User: What is the target, and where does the antibody sit on it?

Target sequence: MVYPRDNLGGFLVFCDMDTDGGGWTVFQRRQDGTVDFYRGWADYKTGFPSNLNGEFWLGNDNLYRLAVQKVYRLRVDLEDVEGNTAYAAYDTFAISPESQNYKLHIGTYSGTAGDSLMLHDGKPFSTKDRDNDDRTYSCAQSHKGAWWYTSCHYSNLNGLYHLGTHGSFADGVIWYHWKGHNYSLKRTEMKIRPAP

Starting antibody Fv: VH: QVQLLESGAVLARPGTSVKISCKASGFTFTNSWTHWVKQRPGQGLEWIGGNNPENGKTMYDPKFQGRVTITADTSTSTVFMELSSLRSEDTAVYYCARFDPYGNLYWGQGTLVTVSS VL: DIQMTQSPSSLSASVGDRVTITCKASQDLIYLDSWYQQKPEKAPKSLIYYTSYLVDGVPSRFSGSGSGTDYTLTISSLQPEDFATYYCLQDNYLPLTFGGGTKVEIK

This is the structural model for those sequences.
């Protein structure tokens, strides 16, 4: 249970106390394909499902309430179907409120997975029913996910759970600079921790 | 079945206006822009402009700015292009084009506009 | 605006030849939106989308590849119906921009 300083009450979070010294709040997990991530704006706003022990999205409102409190940093942990792991880290992380469509703000990249998120810096969030991307058609509908799409993406961690190589273009759980647009990852976690 | 059907050929005099149409079927009309492109005889394509029917946003190539108006009627799934102050170099085939959500590009059959005195 | 530079502007080839056409963008693209074919007095016909995916009904002798600024259309064994002009197109950023075309002529 986390209680932001905005006096709007608390909400449950999942904490990773093991990775890189611990203290991470997880806001996204993919691991088994049991949760449908091809959802609308309302679901991404509030979060889904209520159980944080499996796959989930914390909710853009909840994420905003956490991230606005302090300077946070972002870590993205990735695993392919063969068990190989990689990560990306960004020394700052924030999103704008819903009135600015949860626009992404990230800092300097480090890690082993390659930088598949900096393209999305400064971009608003899009869902299948709310198109804020840079294309003349819906990236969320084309790539079956929800993300800070541009024209369209180098990452798509909320995409379809294809699990490994897939023929459909770029609609899986994607981190382009690690495995390309046609490889869907087995496990992801997106997590934030206050900067030092 | 996806289809873009344009209106028929037009013969016009210099200085007048023409309005041509593009009716979409087999699409969700509001989920992508409709583009208009020009092709003069023996030449490649050039973009005129486009319209997002979801929100009415339009964009025009500067070469056509002030002479072109692109509009949409969502109730009939039809996009229109009106070109004014016609000149002889406006003699061309005009195509509408749209992407579907899967990135496929569809073309209308083309509308010949002939500008002669 | 993204400039699309296509080469060659024309080529002569025989039935059965392998044909390669290139398209260079003035800045990185995430993917190339289309390769299309056009014959005289006909509407354009889309061949490839997402850099390398065939439009339904397009023969497998057509293929696309590339990344960043450099993209290629290949016809592995040219057929009589393939003599046409070929263009690339990008919609990563408006305005839509087109390559200058490659006319493939019979030798």
């Amino acid at each position: 249970m986390v209680y932001p300083r905005d006096n709007l009450g608390g909400f449950l979070v999942f904490c990773d106390m093991d990775t890189d010294g611990g203290g991470w709040t997880v806001f996204q997990r993919r691991q088994d394909g049991t949760v449908d991530f091809y959802r609308g704006w309302a679901d991404y706003k509030t979060g889904f499902p209520s159980n944080l022990n499996g796959e989930f999205w914390l909710g853009n409102d909840n994420l905003y309430r956490l991230a606005v409190q302090k300077v946070y940093r972002l870590r993205v942990d990735l695993e392919d179907v063969e068990g190989n792991t990689a990560y990306a880290a960004y020394d700052t992380f924030a999103i704008s409120p819903e009135s600015q469509n949860y626009k992404l703000h990230i800092g300097t990249y480090s890690g082993t997975a390659g930088d598949s998120l900096m393209l999305h810096d400064g971009k608003p969030f899009s869902t299948k029913d709310r198109d804020n991307d840079d294309r003349t058609y819906s990236c969320a509908q084309s790539h079956k996910g929800a993300w800070w799409y541009t024209s369209c993406h180098y990452s798509n961690l909320n995409g379809l759970y294809h699990l490994g190589t897939h023929g459909s273009f770029a609609d899986g759980v994607i981190w382009y600079h690690w495995k390309g647009h046609n490889y869907s990852l087995k496990r992801t976690e997106m997590k934030i921790r206050p900067a030092p | 079945q996806v289809q873009l059907l344009e209106s028929g050929a037009v013969l016009a005099r210099p200085g007048t206006s023409v309005k041509i149409s593009c009716k979409a079927s087999g699409f969700t009309f509001t989920n992508s822009w409709t583009h208009w492109v020009k092709q003069r005889p023996g030449q490649g394509l050039e973009w005129i402009g486009g319209n997002n029917p979801e929100n009415g946003k339009t964009m025009y190539d500067p070469k056509f700015q002030g002479r072109v108006t692109i509009t949409a009627d969502t109730s009939t799934s039809t996009v229109f292009m009106e070109l004014s102050s016609l000149r002889s170099e406006d003699t061309a085939v005009y195509y509408c084009a749209r992407f579907d959500p899967y990135g496929n590009l569809y073309w209308g059959q083309g509308t010949l506009v002939t500008v002669s005195s | 605006d993204i400039q699309m530079t296509q080469s060659p502007s024309s080529l002569s080839a025989s039935v059965g030849d392998r044909v390669t056409i290139t398209c260079k963008a003035s800045q990185d693209l995430i993917y190339l939106d289309s390769w299309y074919q056009q014959k005289p007095e006909k509407a354009p016909k889309s061949l490839i989308y997402y850099t390398s995916y065939l439009v339904d009904g397009v023969p497998s002798r057509f293929s696309g590849s590339g990344s960043g600024t450099d993209y290629t259309l290949t016809i592995s064994s040219l057929q009589p119906e393939d003599f046409a002009t070929y263009y690339c197109l990008q919609d990563n950023y408006l305005p839509l921009t087109f390559g200058g075309g490659t006319k493939v002529e019979i030798k």

Model: The target is a ficolin-2-like animal protein, possibly a single domain of it. The site is mostly loops, including D134–S138, T150–Y154, G167–F169, H181 and N182, with helical residues such as L119, S142 and H143 alongside.

Every structure and binding outcome here is computed, not measured. Numbering runs sequentially along each chain, without an antibody numbering scheme. Antibody residues are marked heavy or light, and the others belong to the target.

User: Is predicted binding diminished in the mutant with light L29I and light N92S?

Model: No, it is enhanced, and this becomes the current lead. In CDR-L1, light residue 29 trades a glancing contact with Y154 for glancing contacts with R135 and S151. In CDR-L3, light S92 keeps the asparagine's backbone hydrogen bond to S151 and adds a bond to R135. Light D28 also engages Y154, and light Y31 bonds to R135. The loops seem better seated, though neither substitution can be credited alone.

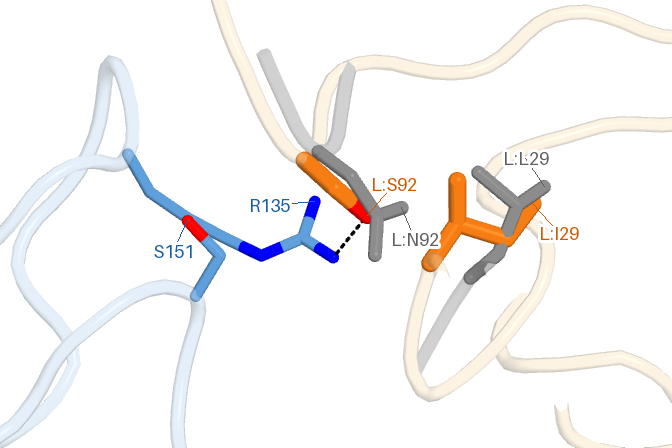
Light N92S and L29I near target R135 and S151, with old side chains gray, new ones orange and target residues blue. Dashes in these pictures mark polar contacts in a single prediction; a bond that most other predictions lack is treated as absent in the text.

User: True or false: compared with the current lead, light D28S changes predicted binding very little.

Model: False; it deteriorates sharply. The aspartate hydrogen-bonds to Y154 and lies against it, whereas serine makes no lasting contact. Light Y93 also comes away from D134 and S151. Serine is probably too short to secure this edge of the interface.

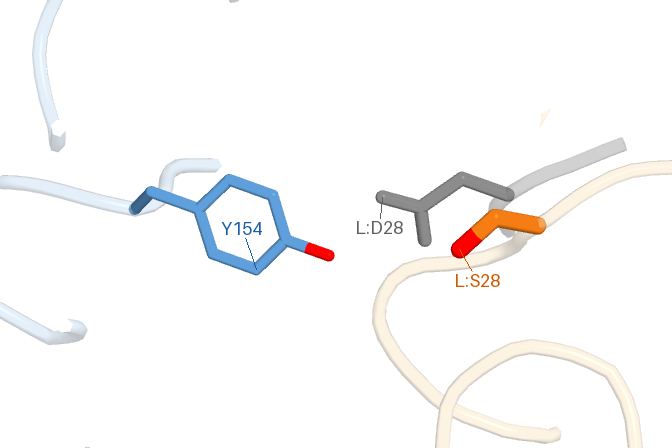
Light D28S beside target Y154.

User: Do heavy P101S and Y102N together weaken or strengthen the modelled association?

Model: They strengthen it, and both are carried forward. In CDR-H3, heavy S101 keeps the proline's backbone bond to S142, while heavy N102 gives up the tyrosine's faint contact with S142 and K144. The gains lie elsewhere: the light Y31 backbone bonds to R135, and light D91 to the T136 backbone. Replacing a rigid proline and a bulky ring may let neighboring loops settle.

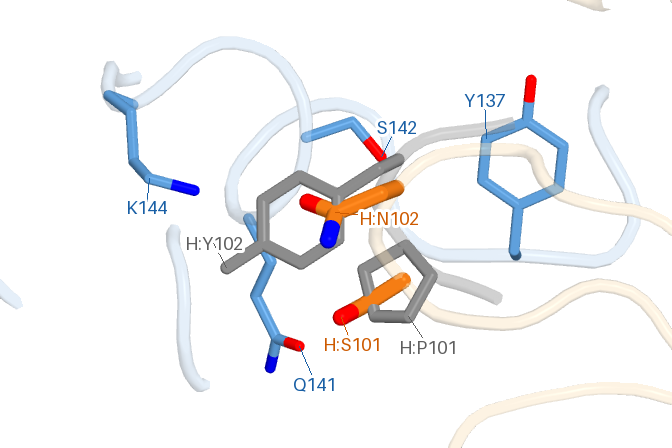
Heavy P101S and Y102N with target Y137, Q141, S142 and K144.

User: Is heavy G103D predicted to strengthen or weaken binding?

Model: It is predicted to strengthen it, so it joins the current lead. Glycine only grazes Y137. Aspartate rests against that tyrosine, hydrogen-bonds to it and forms a salt bridge with R135. These additions apparently outweigh the lost bonds from heavy H35 to T136 and from the light I29 and Y31 backbones to R135.

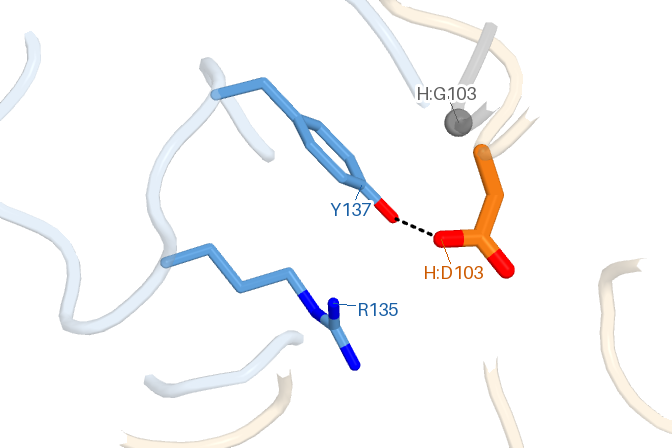
Heavy G103D with target R135 and Y137.

User: Would light D33E with light Y93W be expected to make the antibody stick better?

Model: No, predicted binding is far worse. In the current lead, light D33 in CDR-L1 forms a salt bridge with R135, and light Y93 in CDR-L3 contacts D134 and S151 and bonds to T150. The mutant has no reliable docking position, so its contacts cannot be read. Both substitutions lengthen or enlarge a side chain, and either could spoil the fit.

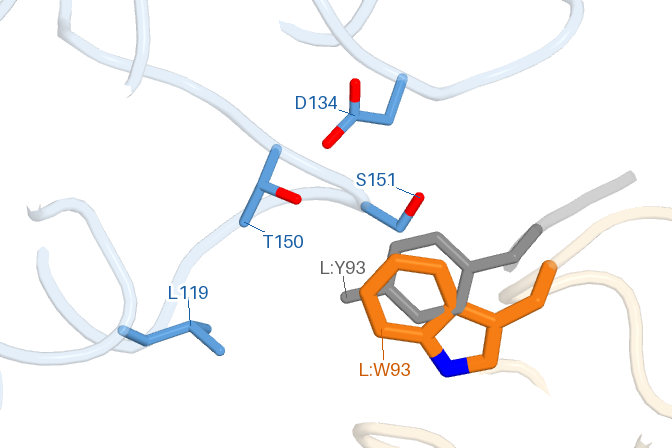
Light Y93W with target L119, D134, T150 and S151.

User: If light D91K were made, would predicted binding suffer?

Model: Yes, severely, and the antibody cannot be placed with confidence. This CDR-L3 aspartate sits against T136 and hydrogen-bonds to it, while its backbone bonds to R135. Lysine presumably forfeits the bonding to T136 and brings a positive charge near the arginine.

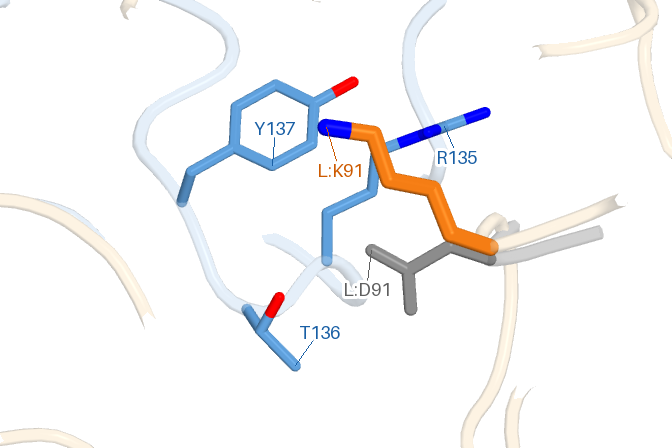
Light D91K with target R135, T136 and Y137.

User: Is predicted binding diminished by heavy N104I with light Y93S?

Model: No, it is enhanced, making this the current lead. Heavy residue 104 has no stable target contact before or after. Light S93 merely brushes D134, abandoning the tyrosine's contacts with T150 and S151. Heavy H35 regains its bond to T136, and light I29 its backbone bond to R135. Heavy D103 takes over from heavy S101 in bonding to S142, losing its R135 salt bridge and Y137 hydrogen bond. These mixed changes do not clearly explain the gain.

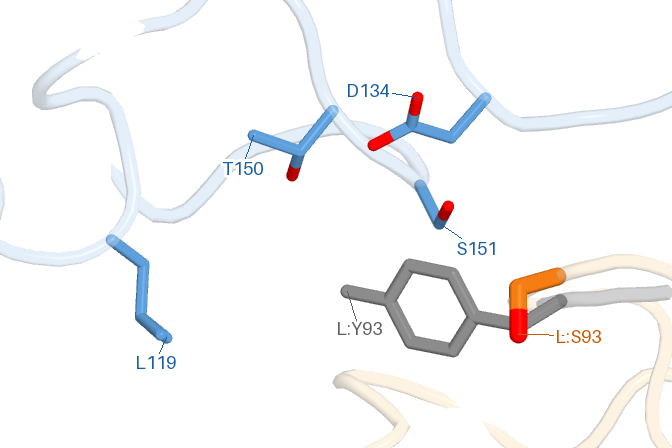
Light Y93S with target L119, D134, T150 and S151.

User: True or false: light Y50N with light D91L barely changes predicted binding.

Model: False; it falls steeply. In CDR-L2, light Y50 lies against H143 and F169, but asparagine reaches only F169. Light L91 still touches T136, yet its nonpolar side chain cannot reproduce the aspartate's hydrogen bonds there. The light I29 and Y31 backbones also let go of R135. Either substitution could be responsible.

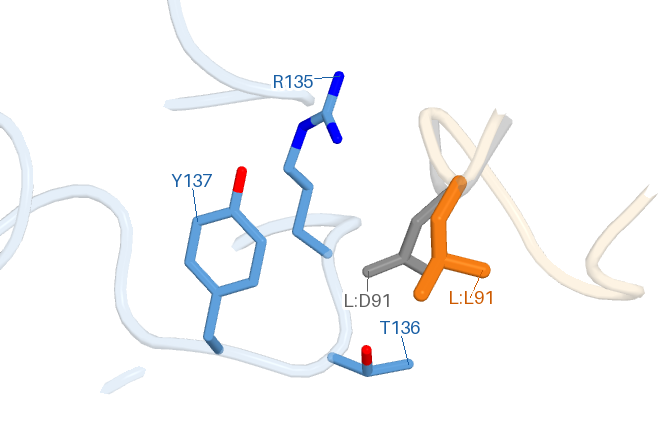
Light D91L with target R135, T136 and Y137.

User: Does the mutant with heavy W33H and light Y31H weaken or strengthen the modelled association?

Model: It weakens it greatly. In CDR-H1, heavy H33 keeps the tryptophan's packing and backbone pairing with T136, and even adds a hydrogen bond. Light H31 retains most of the tyrosine's contacts with R135, Y137 and F169, but loses the side-chain bond to R135, and light Y50 leaves H143. Smaller rings may fill the interface less well, although the contacts hardly account for so large a drop.

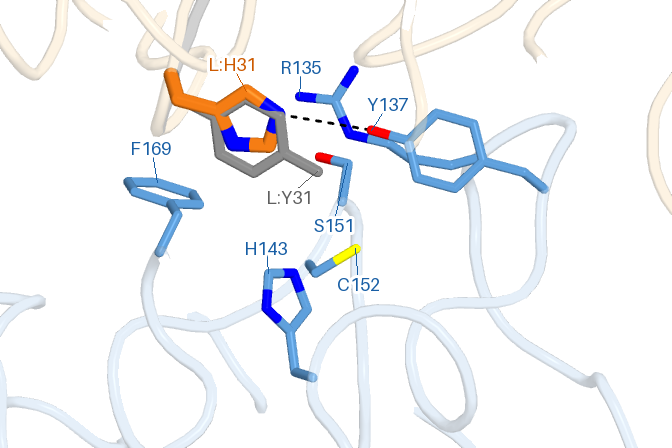
Light Y31H with target residues including R135, Y137, H143 and F169.

User: Are light S92P and L94Y together predicted to strengthen or weaken binding?

Model: They are predicted to weaken it substantially. Both CDR-L3 positions keep their contacts, light P92 with S151 and light Y94 with T136. However, light I30 leaves S151, and the light I29 and Y31 backbone bonds to R135 disappear. New bonds from light Y31 to H143 and light D33 to Y137 do not compensate. A stiffer or bulkier CDR-L3 may be displacing CDR-L1.

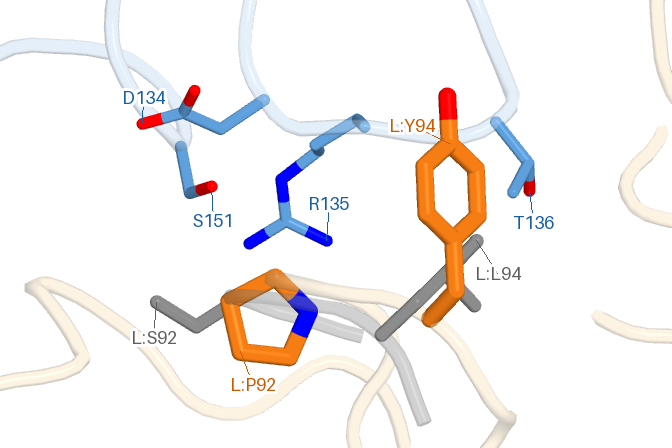
Light S92P and L94Y with target D134, R135, T136 and S151.

User: Should light Y31Q with light S92N make the antibody stick better?

Model: No, predicted binding is much worse. Light Y31 spans R135, Y137 and F169, whereas glutamine holds only F169. Light N92 keeps the backbone bond to S151 and adds packing there, but light I29 loses its bond to R135, and light D91 its bond to the T136 backbone. Losing the tyrosine is a plausible cause, though it is not isolated.

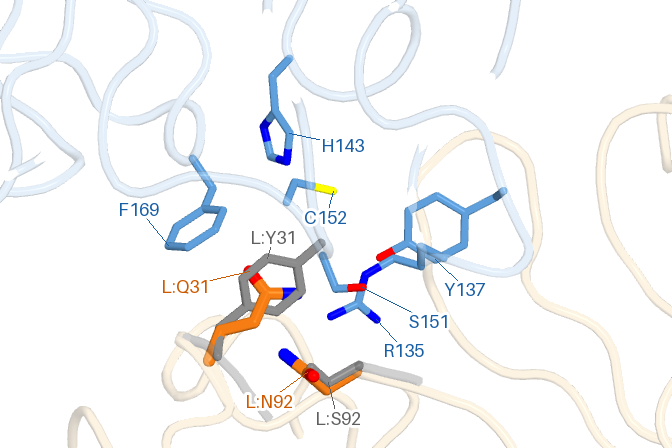
Light Y31Q and S92N with target residues including R135, Y137, S151 and F169.

User: If heavy F99Y and light D33M were made, would predicted binding suffer?

Model: Yes, badly, with no dependable bound arrangement. Heavy F99 in CDR-H3 rests on Y137, where an added hydroxyl might not fit. Methionine cannot replace the salt bridge from light D33 to R135. Since the glutamate mutant also fares poorly, both length and charge may matter there, but each comes with another substitution.

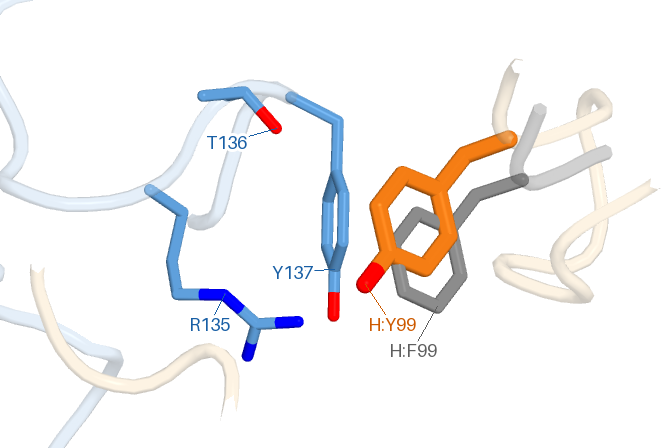
Heavy F99Y with target R135, T136 and Y137.

User: Is predicted binding diminished in the light S92T mutant?

Model: Yes, it is diminished. Threonine keeps the backbone bond to S151 and adds packing, and light D91 gains a salt bridge with R135. But light I30 leaves H153, and the light I29 and Y31 backbones release R135. The extra methyl group seems enough to disturb CDR-L1, consistent with the proline and asparagine mutants.

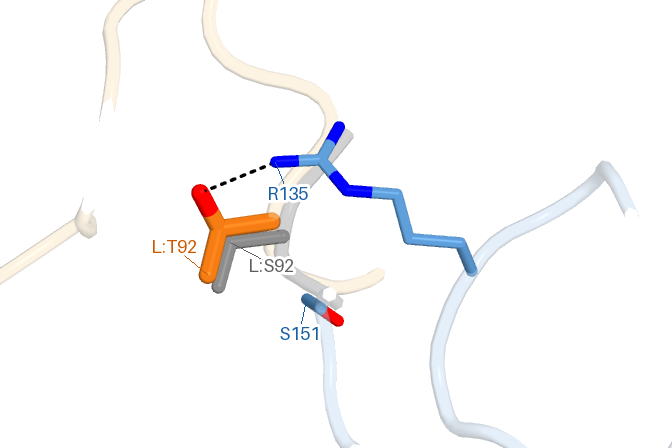
Light S92T with target R135 and S151.

User: True or false: heavy D103W with light D91A leaves predicted binding about the same.

Model: False; it deteriorates greatly. Heavy W103 lies against Y137 and S142 but lacks the aspartate's hydrogen bond to S142. Light A91 loses all contact with T136 and makes only a backbone bond to R135. The blame cannot be divided, but the lysine and leucine mutants also suggest that light D91 is hard to replace.

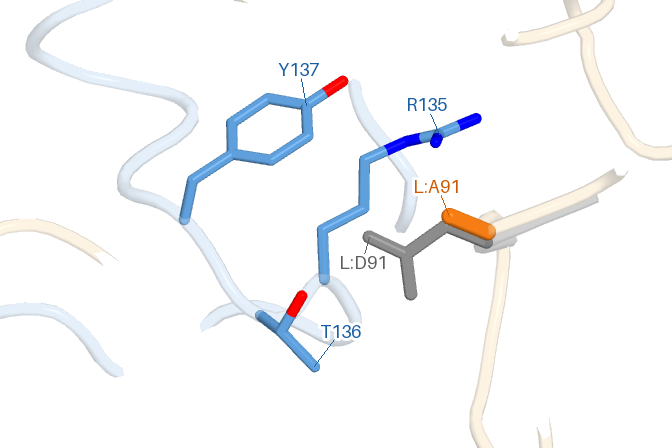
Light D91A with target R135, T136 and Y137.

User: Which design comes out best overall?

Model: The one combining heavy P101S, Y102N, G103D and N104I with light L29I, N92S and Y93S. It is predicted to bind far better than the start, with a confidently modelled interface.

Final sequence: VH: QVQLLESGAVLARPGTSVKISCKASGFTFTNSWTHWVKQRPGQGLEWIGGNNPENGKTMYDPKFQGRVTITADTSTSTVFMELSSLRSEDTAVYYCARFDSNDILYWGQGTLVTVSS VL: DIQMTQSPSSLSASVGDRVTITCKASQDIIYLDSWYQQKPEKAPKSLIYYTSYLVDGVPSRFSGSGSGTDYTLTISSLQPEDFATYYCLQDSSLPLTFGGGTKVEIK

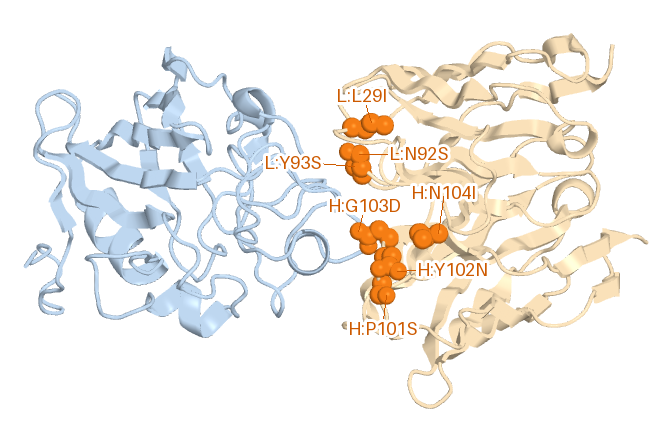
The whole final complex, with the target pale blue, the antibody pale orange and side chains that differ from the start as orange spheres.

User: What does this target want from a binder?

Model: The predictions favor a close grip on R135, T136 and Y137. Light D33 supplies a negative charge for R135, and light Y31 a hydrogen-bonding ring that also reaches F169. T136 is held by hydrogen bonds from light D91 and heavy H35, with packing from heavy W33 and light L94. Y137 meets heavy S32, F99 and D103, whose aspartate also bonds to S142.

Around that center, they favor aspartate at light 28 for Y154, nonpolar light I30 against S151, H153 and Y154, small serine at light 92, and tyrosines at light 50 and 53 against F169.

Single substitutions argue against shortening light D28, reversing the charge of light D91 or enlarging light S92. Paired ones suggest, less certainly, avoiding smaller replacements for the interface aromatics, changes to light D33 and extra bulk in CDR-L3.